# Nanobody design against a YgiT-type zinc finger protein

The target is a YgiT-type zinc finger protein from Nocardioides.

Target sequence: MADVGEFPCVECGSSAVEVLRPHAVDRHGKLVVIRDVPMYECGSCGEVYLTPAVMKELDALVARLIAGGADEAIVHYQAA

Starting nanobody, numbered sequentially like the target: EVQLVESGGGLVQAGGSLRLSCVASGIDLSLYLTAWYRQPPGNERDWVATIYRDRSNDADSVKGRFTVSRDNAKNTLYLQMNSLEPEDTATYYCWDGFNNIWGQGTLVTVSS

Predicted complex (target, then binder):
């Protein structure tokens, strides 16, 4: 039965569940690590899924940090 | 907002084929994880198949007989069902796994 926060993995058919994981971006020689990014992860094969909304927020956050002059940054994910 | 509307269900004889459709609005199906589930009469909802971007997988009970696919231009999810058996009788639902939104379902009855 499908529940909120999980779904069958497209790779192996096991459950992919909501997790918080770091997401690293290396753009033009600048490294940004964003912690506590909500994603789904298959517990069996490790396949990960990012929703379009989270991807949009990550892109915006990375762009702001680089525009602010960061060469390296570690920040926490914050939904707008 | 997000809506999923299934169609294509009906009565079909064992061994026959049927194609279900799920028309989506409010999301771009090409970017979302979506699935088909079915609920046999008096039973719980069972997973049938999942599609995400260009990848898909299906339950062992339907493997080789059912195919999930998507037409991005029509924002429509399909389930092609072949070699139908009476045990495939169920209400079939499409599901948006990221938003946890279900369609209303379409009934498939397979007679022997």
């Amino acid at each position: 039965m499908a529940d909120v926060g999980e779904f069958p993995c497209v790779e192996c058919g096991s459950s992919a569940v909501e997790v918080l994981r770091p997401h690293a971006v290396d753009r033009h020689g600048k490294l940004v690590v964003i912690r506590d990014v909500p994603m789904y992860e298959c517990g069996s094969c490790g396949e990960v899924y990012l929703t379009p909304a989270v991807m949009k927020e990550l892109d915006a956050l990375v762009a702001r940090l680089i525009a602010g002059g960061a060469d390296e940054a570690i920040v926490h994910y914050q939904a707008a | 907002e997000v809506q999923l509307v299934e169609s294509g269900g009906g009565l079909v004889q064992a061994g026959g084929s049927l194609r279900l459709s799920c028309v989506a609005s409010g999301i771009d199906l090409s970017l979302y994880l979506t699935a088909w589930y079915r609920q046999p009469p008096g039973n719980e909802r069972d997973w049938v198949a999942t599609i995400y971007r260009d990848r898909s997988n299906d339950a062992d009970s339907v493997k080789g007989r059912f195919t999930v696919s998507r037409d991005n231009a029509k924002n429509t999810l399909y389930l092609q069902m072949n070699s139908l058996e009476p045990e495939d009788t169920a209400t079939y639902y499409c599901w948006d796994g990221f938003n946890n939104i279900w369609g209303q379902g379409t009934l498939v009855t397979v007679s022997s």

All structures and binding effects described here come from computation rather than measurement.

## The CDR loops over target Phe7 and Tyr49

Binder Leu33 in CDR1 rests against target Phe7 and Tyr49, while Ser56 in CDR2 grazes target Val10. What happens when the starting design, the current lead, receives L33W and S56V?

Prediction: Predicted affinity decreases sharply, and the mutant cannot be placed reliably on the target. Tryptophan may be too bulky beside the two target rings, though either replacement could be responsible.

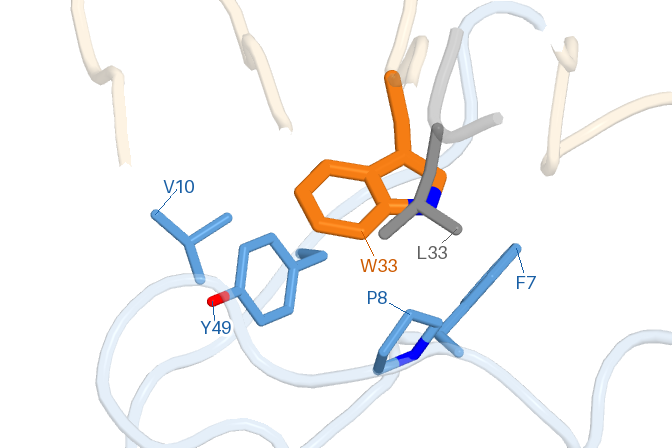
L33W beside target Phe7, Pro8, Val10 and Tyr49, with the old side chain gray, the new one orange and target residues blue. Throughout, dashed lines are the polar contacts of just the one model drawn; the discussion ignores those that don't recur across predictions.

In CDR3, binder Trp95 contacts target Ala2 and Phe7, and Phe98 contacts target Phe7, Tyr40, Tyr49, Thr51 and Pro52. How does a mutant with W95Y and F98N compare?

Prediction: Predicted binding is much weaker, with no dependable pose. Both replacements shrink a side chain and add polarity against a largely hydrophobic surface, which probably costs packing.

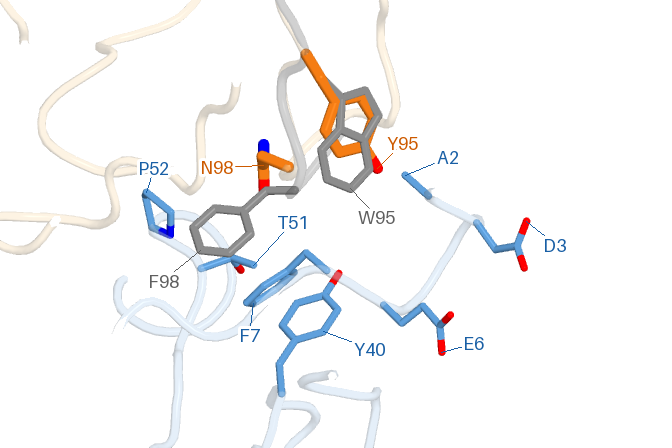
W95Y and F98N, overlaid on the lead's pose, near target Ala2, Phe7, Tyr40 and Pro52.

Binder Ser56 has only a glancing contact with target Val10. What does S56T do?

Prediction: Predicted affinity is essentially unchanged, and the replacement is not kept. Thr56 touches Val10 just as lightly, so its extra methyl group seems to find little to do.

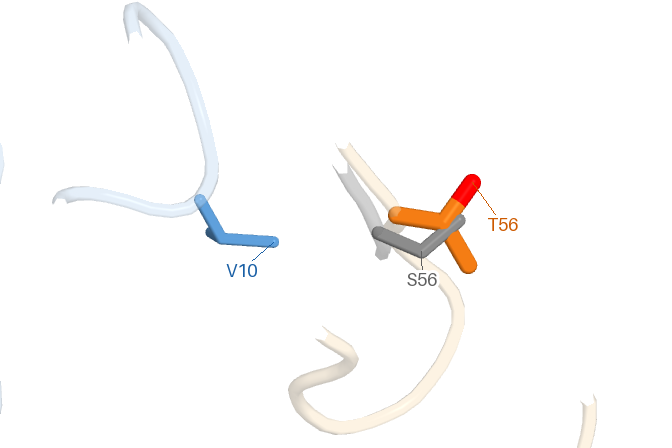
S56T near target Val10.

Binder Phe98 lies among target Phe7, Tyr40, Tyr49, Thr51 and Pro52. What is the effect of F98H alone?

Prediction: There is a large decrease in predicted affinity, and the binding position becomes uncertain. Histidine is aromatic but smaller and more polar than phenylalanine, so a ring alone is apparently not enough here.

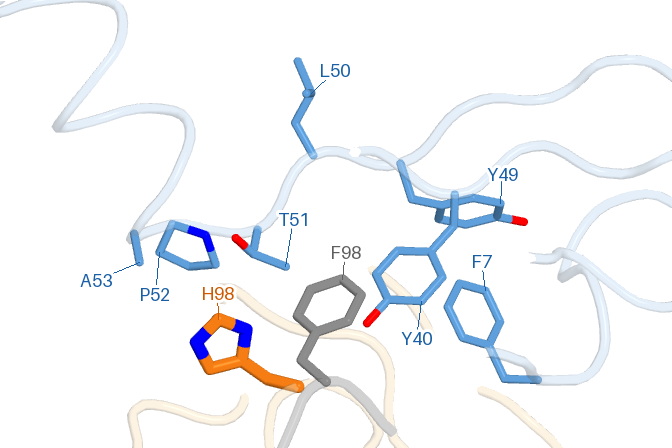
F98H, overlaid on the lead's pose, among target Phe7, Tyr40, Tyr49 and Pro52.

Binder Arg55 in CDR2 touches target Val10 and forms a salt bridge with target Glu11. What if R55V accompanies F98H in the aromatic patch?

Prediction: Again predicted binding is far weaker, without a trustworthy pose. Valine cannot form the salt bridge, but F98H does comparable damage alone, so the cost of losing Arg55 is unknown.

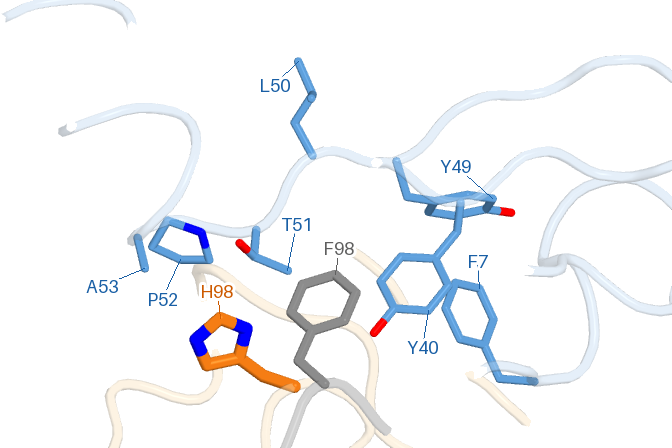
F98H in the double mutant, overlaid on the lead's pose, near target Phe7, Tyr40 and Tyr49.

Binder Asn57 leans on target Val10, while Phe98 meets the target's aromatic cluster. How do N57T and F98V fare together?

Prediction: Predicted affinity decreases steeply, and no clear binding arrangement emerges. Valine is hydrophobic but probably too short to cover the same surface as phenylalanine. N57T may also contribute.

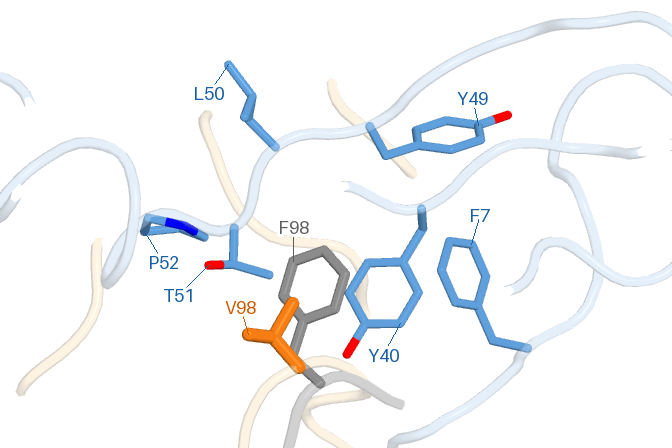
F98V near target Phe7, Tyr40, Tyr49 and Pro52.

## The rim at target Pro52 and Val10

Binder Leu31 in CDR1 just brushes target Pro52. What follows from L31K?

Prediction: Predicted binding is weaker, and the mutant's placement is unreliable. So light a contact hardly explains this, although a charge may suit the nonpolar proline poorly or disturb CDR1.

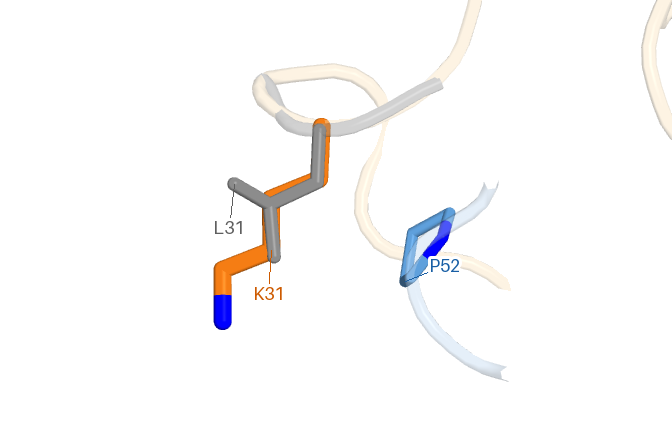
L31K near target Pro52.

Binder Ile51 in CDR2 makes marginal contact with target Val10. How does I51Y affect the design?

Prediction: Predicted affinity increases, and this mutant becomes the current lead. Tyr51 still only grazes Val10, but neighboring binder Thr50 gains a hydrogen bond to the backbone of target Pro8. The benefit may be indirect, arising from how CDR2 sits.

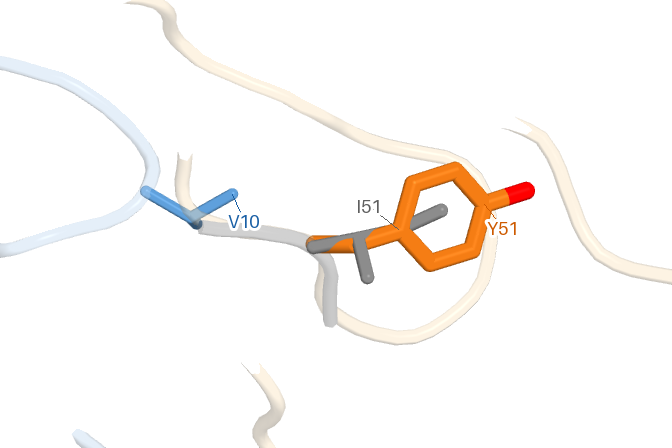
I51Y near target Val10.

## The target's aromatic patch

Binder Phe98 still lies against target Phe7, Tyr40, Tyr49, Thr51 and Pro52. What does F98W do to the current lead?

Prediction: Predicted binding becomes much weaker, and the pose is in doubt. With both the smaller histidine and the larger tryptophan faring badly as single replacements, the site appears closely matched to a phenyl ring.

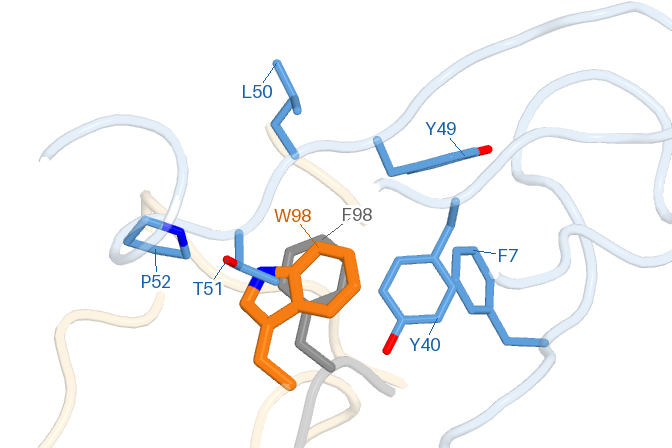
F98W among target Phe7, Tyr40, Tyr49 and Pro52.

Binder Leu33 contacts target Phe7 and Tyr49, and Gly97 in CDR3 skims target Phe7 and Tyr40. What comes of pairing L33P with G97V?

Prediction: The decrease in predicted affinity is large, with no settled pose. Proline removes a backbone hydrogen-bond donor and may distort CDR1, while branched valine could crowd CDR3. Their effects cannot be separated.

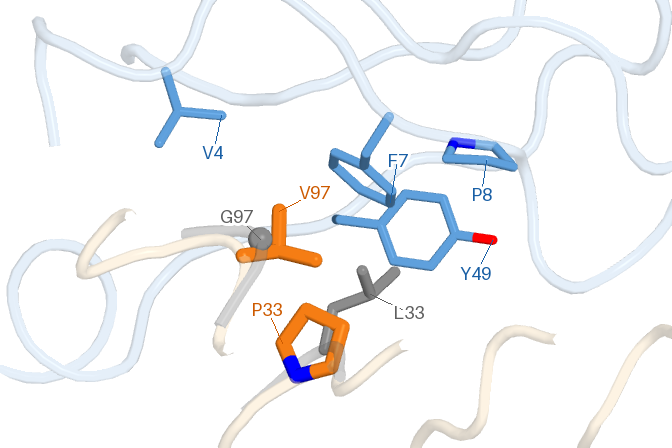
L33P and G97V near target Val4, Phe7, Pro8 and Tyr49.

## CDR2 and the target's Val10 loop

Binder Asn57 sits against target Val10. What is the result of N57D, which preserves its size?

Prediction: Predicted binding is far weaker, and the mutant has no well-defined position. Aspartate trades the amide's hydrogen-bond donor for a negative charge close to target Glu11, so repulsion and the cost of burying a charge are plausible causes.

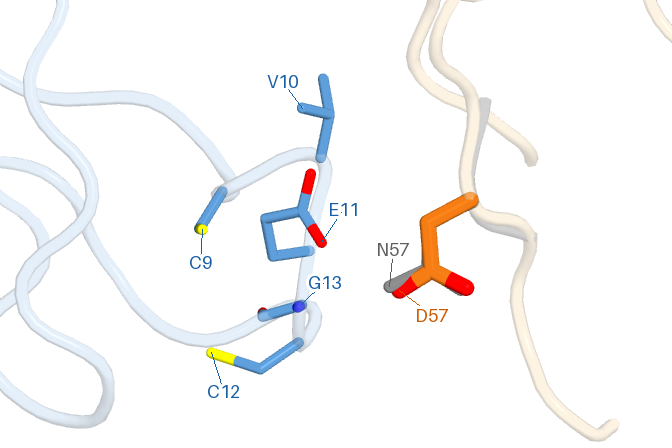
N57D beside the target segment from Cys9 to Gly13, including Val10 and Glu11.

Binder Tyr51 and Ser56 each touch target Val10 lightly. How does a mutant with Y51V and S56D compare?

Prediction: Predicted affinity decreases, so Tyr51 and Ser56 remain. Val51 makes no consistent target contact, and Asp56 still only grazes Val10. Losing tyrosine may undo the earlier gain, but the added charge could also be unwelcome on this acidic target.

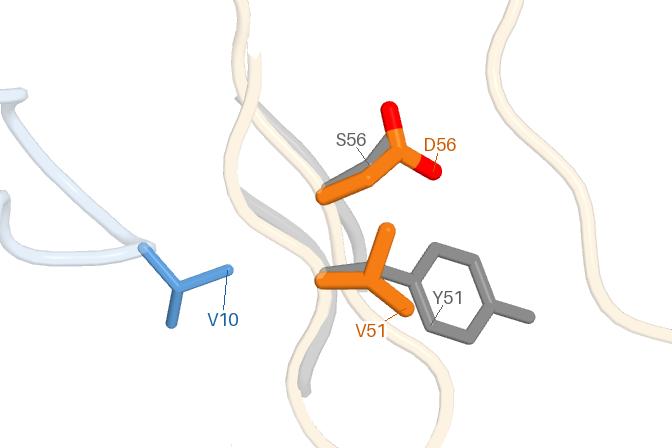
Y51V and S56D near target Val10.

Binder Thr34 in CDR1 has no regular contact with the target, while Tyr52 in CDR2 rests on target Val10 and Tyr49. What do T34I and Y52F do together?

Prediction: Predicted binding is stronger, and both replacements join the current lead. Phe52 keeps the same partners and Ile34 stays away from the target, so the contacts do not explain the gain. Dropping the hydroxyl may suit this hydrophobic spot, or isoleucine may steady the nanobody internally.

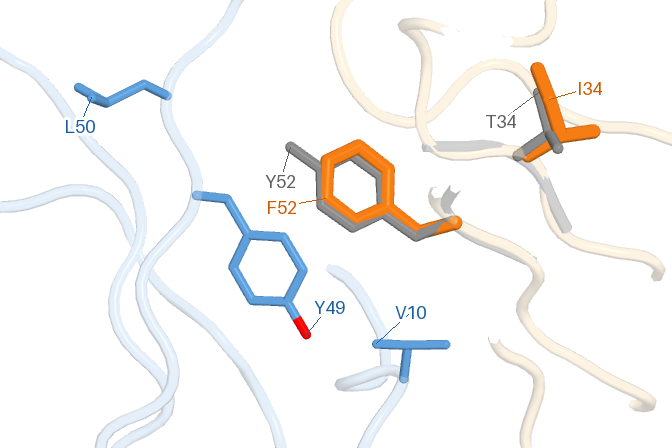
T34I and Y52F, with target Val10, Tyr49 and Leu50.

## From target Phe7 to Glu11

Binder Leu33 lies against target Phe7 and Tyr49, and Ser56 remains at the edge of target Val10. What happens with L33I and S56L?

Prediction: This pair decreases predicted affinity and is set aside. Ile33 reaches the same two rings, and Leu56 only brushes Val10. Isoleucine's earlier branch point might fit less snugly, but the contacts single out neither replacement.

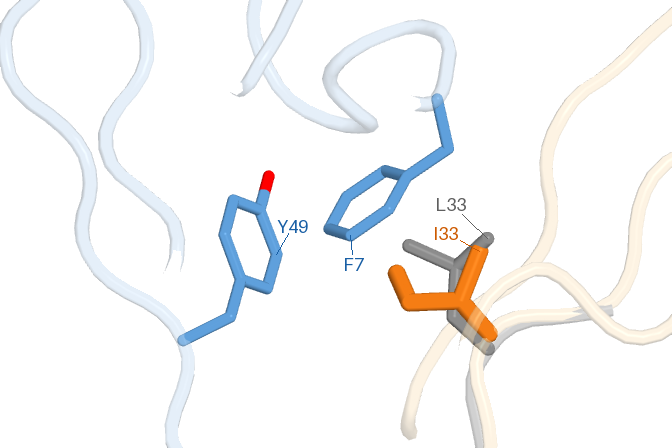
L33I against target Phe7 and Tyr49.

Binder Arg55 now touches target Val10 and Glu11 and forms salt bridges with target Glu11 and Glu47, while Phe98 occupies the aromatic patch. How do R55Y and F98Y perform?

Prediction: Much weaker binding is predicted, with no reliable pose. Tyr55 lacks the charge for either salt bridge, and Tyr98 adds a hydroxyl to a site that seems sensitive to size and polarity. Either could account for the loss.

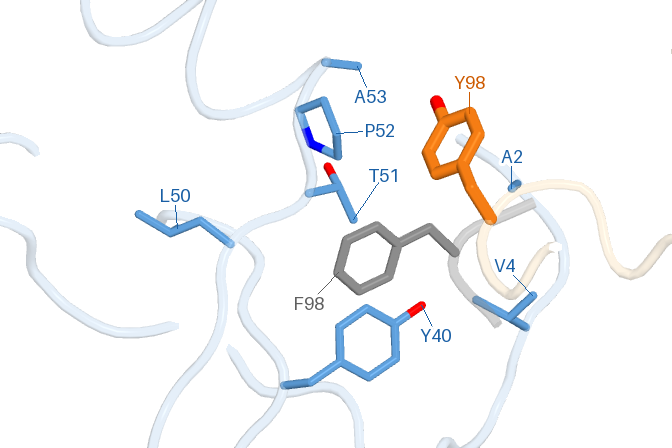
F98Y near target Ala2, Val4, Tyr40 and Pro52.

Binder Asp58 in CDR2 has no lasting target contact, and Gly97 lightly touches target Phe7 and Tyr40. What is the effect of D58Y with G97A?

Prediction: Predicted affinity increases, and the current lead takes on both replacements. Ala97 nestles against Phe7, while Tyr58 stays off the target. Binder Tyr37 also gains contact with target Met1, and binder Asn57 gains a hydrogen bond to the backbone of target Glu11. The new methyl may fill a small gap, and removing an acid may help near an acidic target, but neither is tested alone.

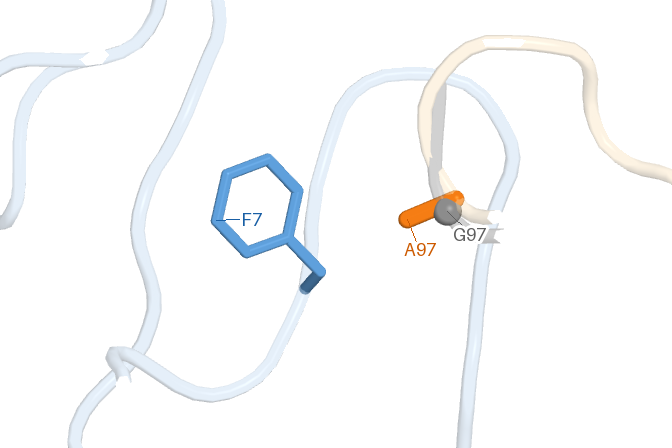
G97A beside target Phe7.

Binder Leu33 contacts target Phe7 and Tyr49, and Asn57 contacts target Val10 while hydrogen-bonding to the Glu11 backbone. What do L33D and N57Y produce?

Prediction: Predicted affinity decreases greatly, and the mutant cannot be positioned with confidence. Aspartate would put a charge against two aromatic rings, and tyrosine probably cannot reproduce the compact amide's fit. The current lead is retained.

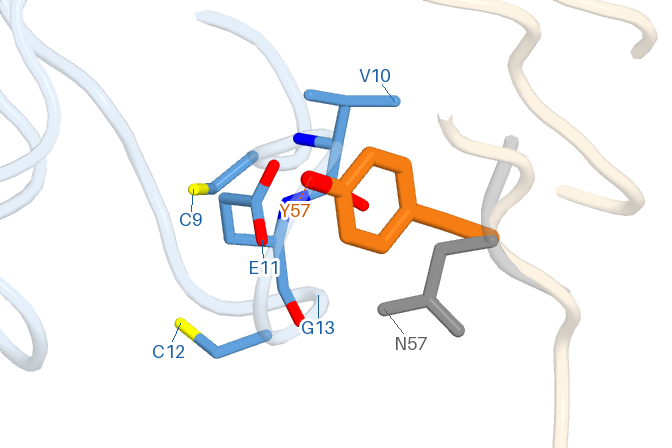
N57Y, overlaid on the lead's pose, beside target Cys9 to Gly13.

## The whole interface

The best design overall carries T34I, I51Y, Y52F, D58Y and G97A. Its predicted binding is much stronger than that of the starting nanobody, although the modelled interface is only moderately certain.

Final sequence: EVQLVESGGGLVQAGGSLRLSCVASGIDLSLYLIAWYRQPPGNERDWVATYFRDRSNYADSVKGRFTVSRDNAKNTLYLQMNSLEPEDTATYYCWDAFNNIWGQGTLVTVSS

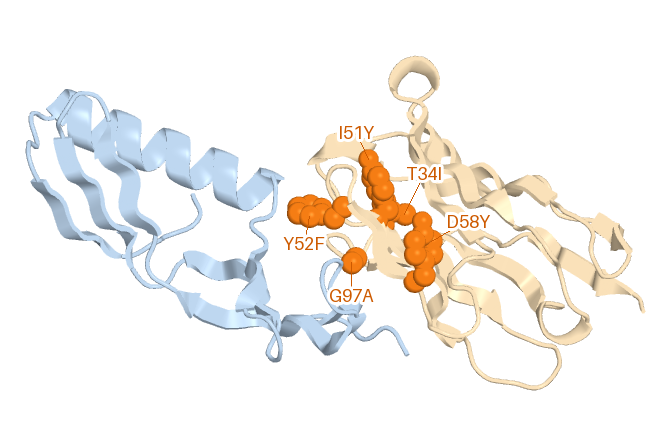
The final complex, with the target pale blue, the binder pale orange and side chains that differ from the start shown as orange spheres.

The predictions favor closely fitted hydrophobic side chains over the target's aromatic patch. Binder Phe98 is central, reaching target Phe7, Tyr40, Tyr49, Thr51 and Pro52, and every mutant that replaces it has much weaker predicted binding. Binder Leu33 and the small Ala97 complete the packing around target Phe7. Leucine also looks preferable at 33, though its replacements are only tested in pairs. Binder Tyr32 covers target Pro52, while Tyr37, Trp47, Trp95 and Trp102 supply aromatic surface for the target's N-terminal stretch.

Around target Val10, the predictions favor a nonpolar ring at binder position 52 and neutral polar side chains at Thr50 and Asn57, which hydrogen-bond to the target backbone. Positively charged binder Arg55 complements target Glu11 and Glu47, although its contribution is never isolated. Tyr51 helps despite little direct contact, Ile34 and Tyr58 arrive in favorable pairs, and position 56 accepts serine or threonine.

The changes these predictions argue against are resizing or adding polarity to binder Phe98, disturbing Leu33, placing an acid at position 57 and putting lysine at position 31.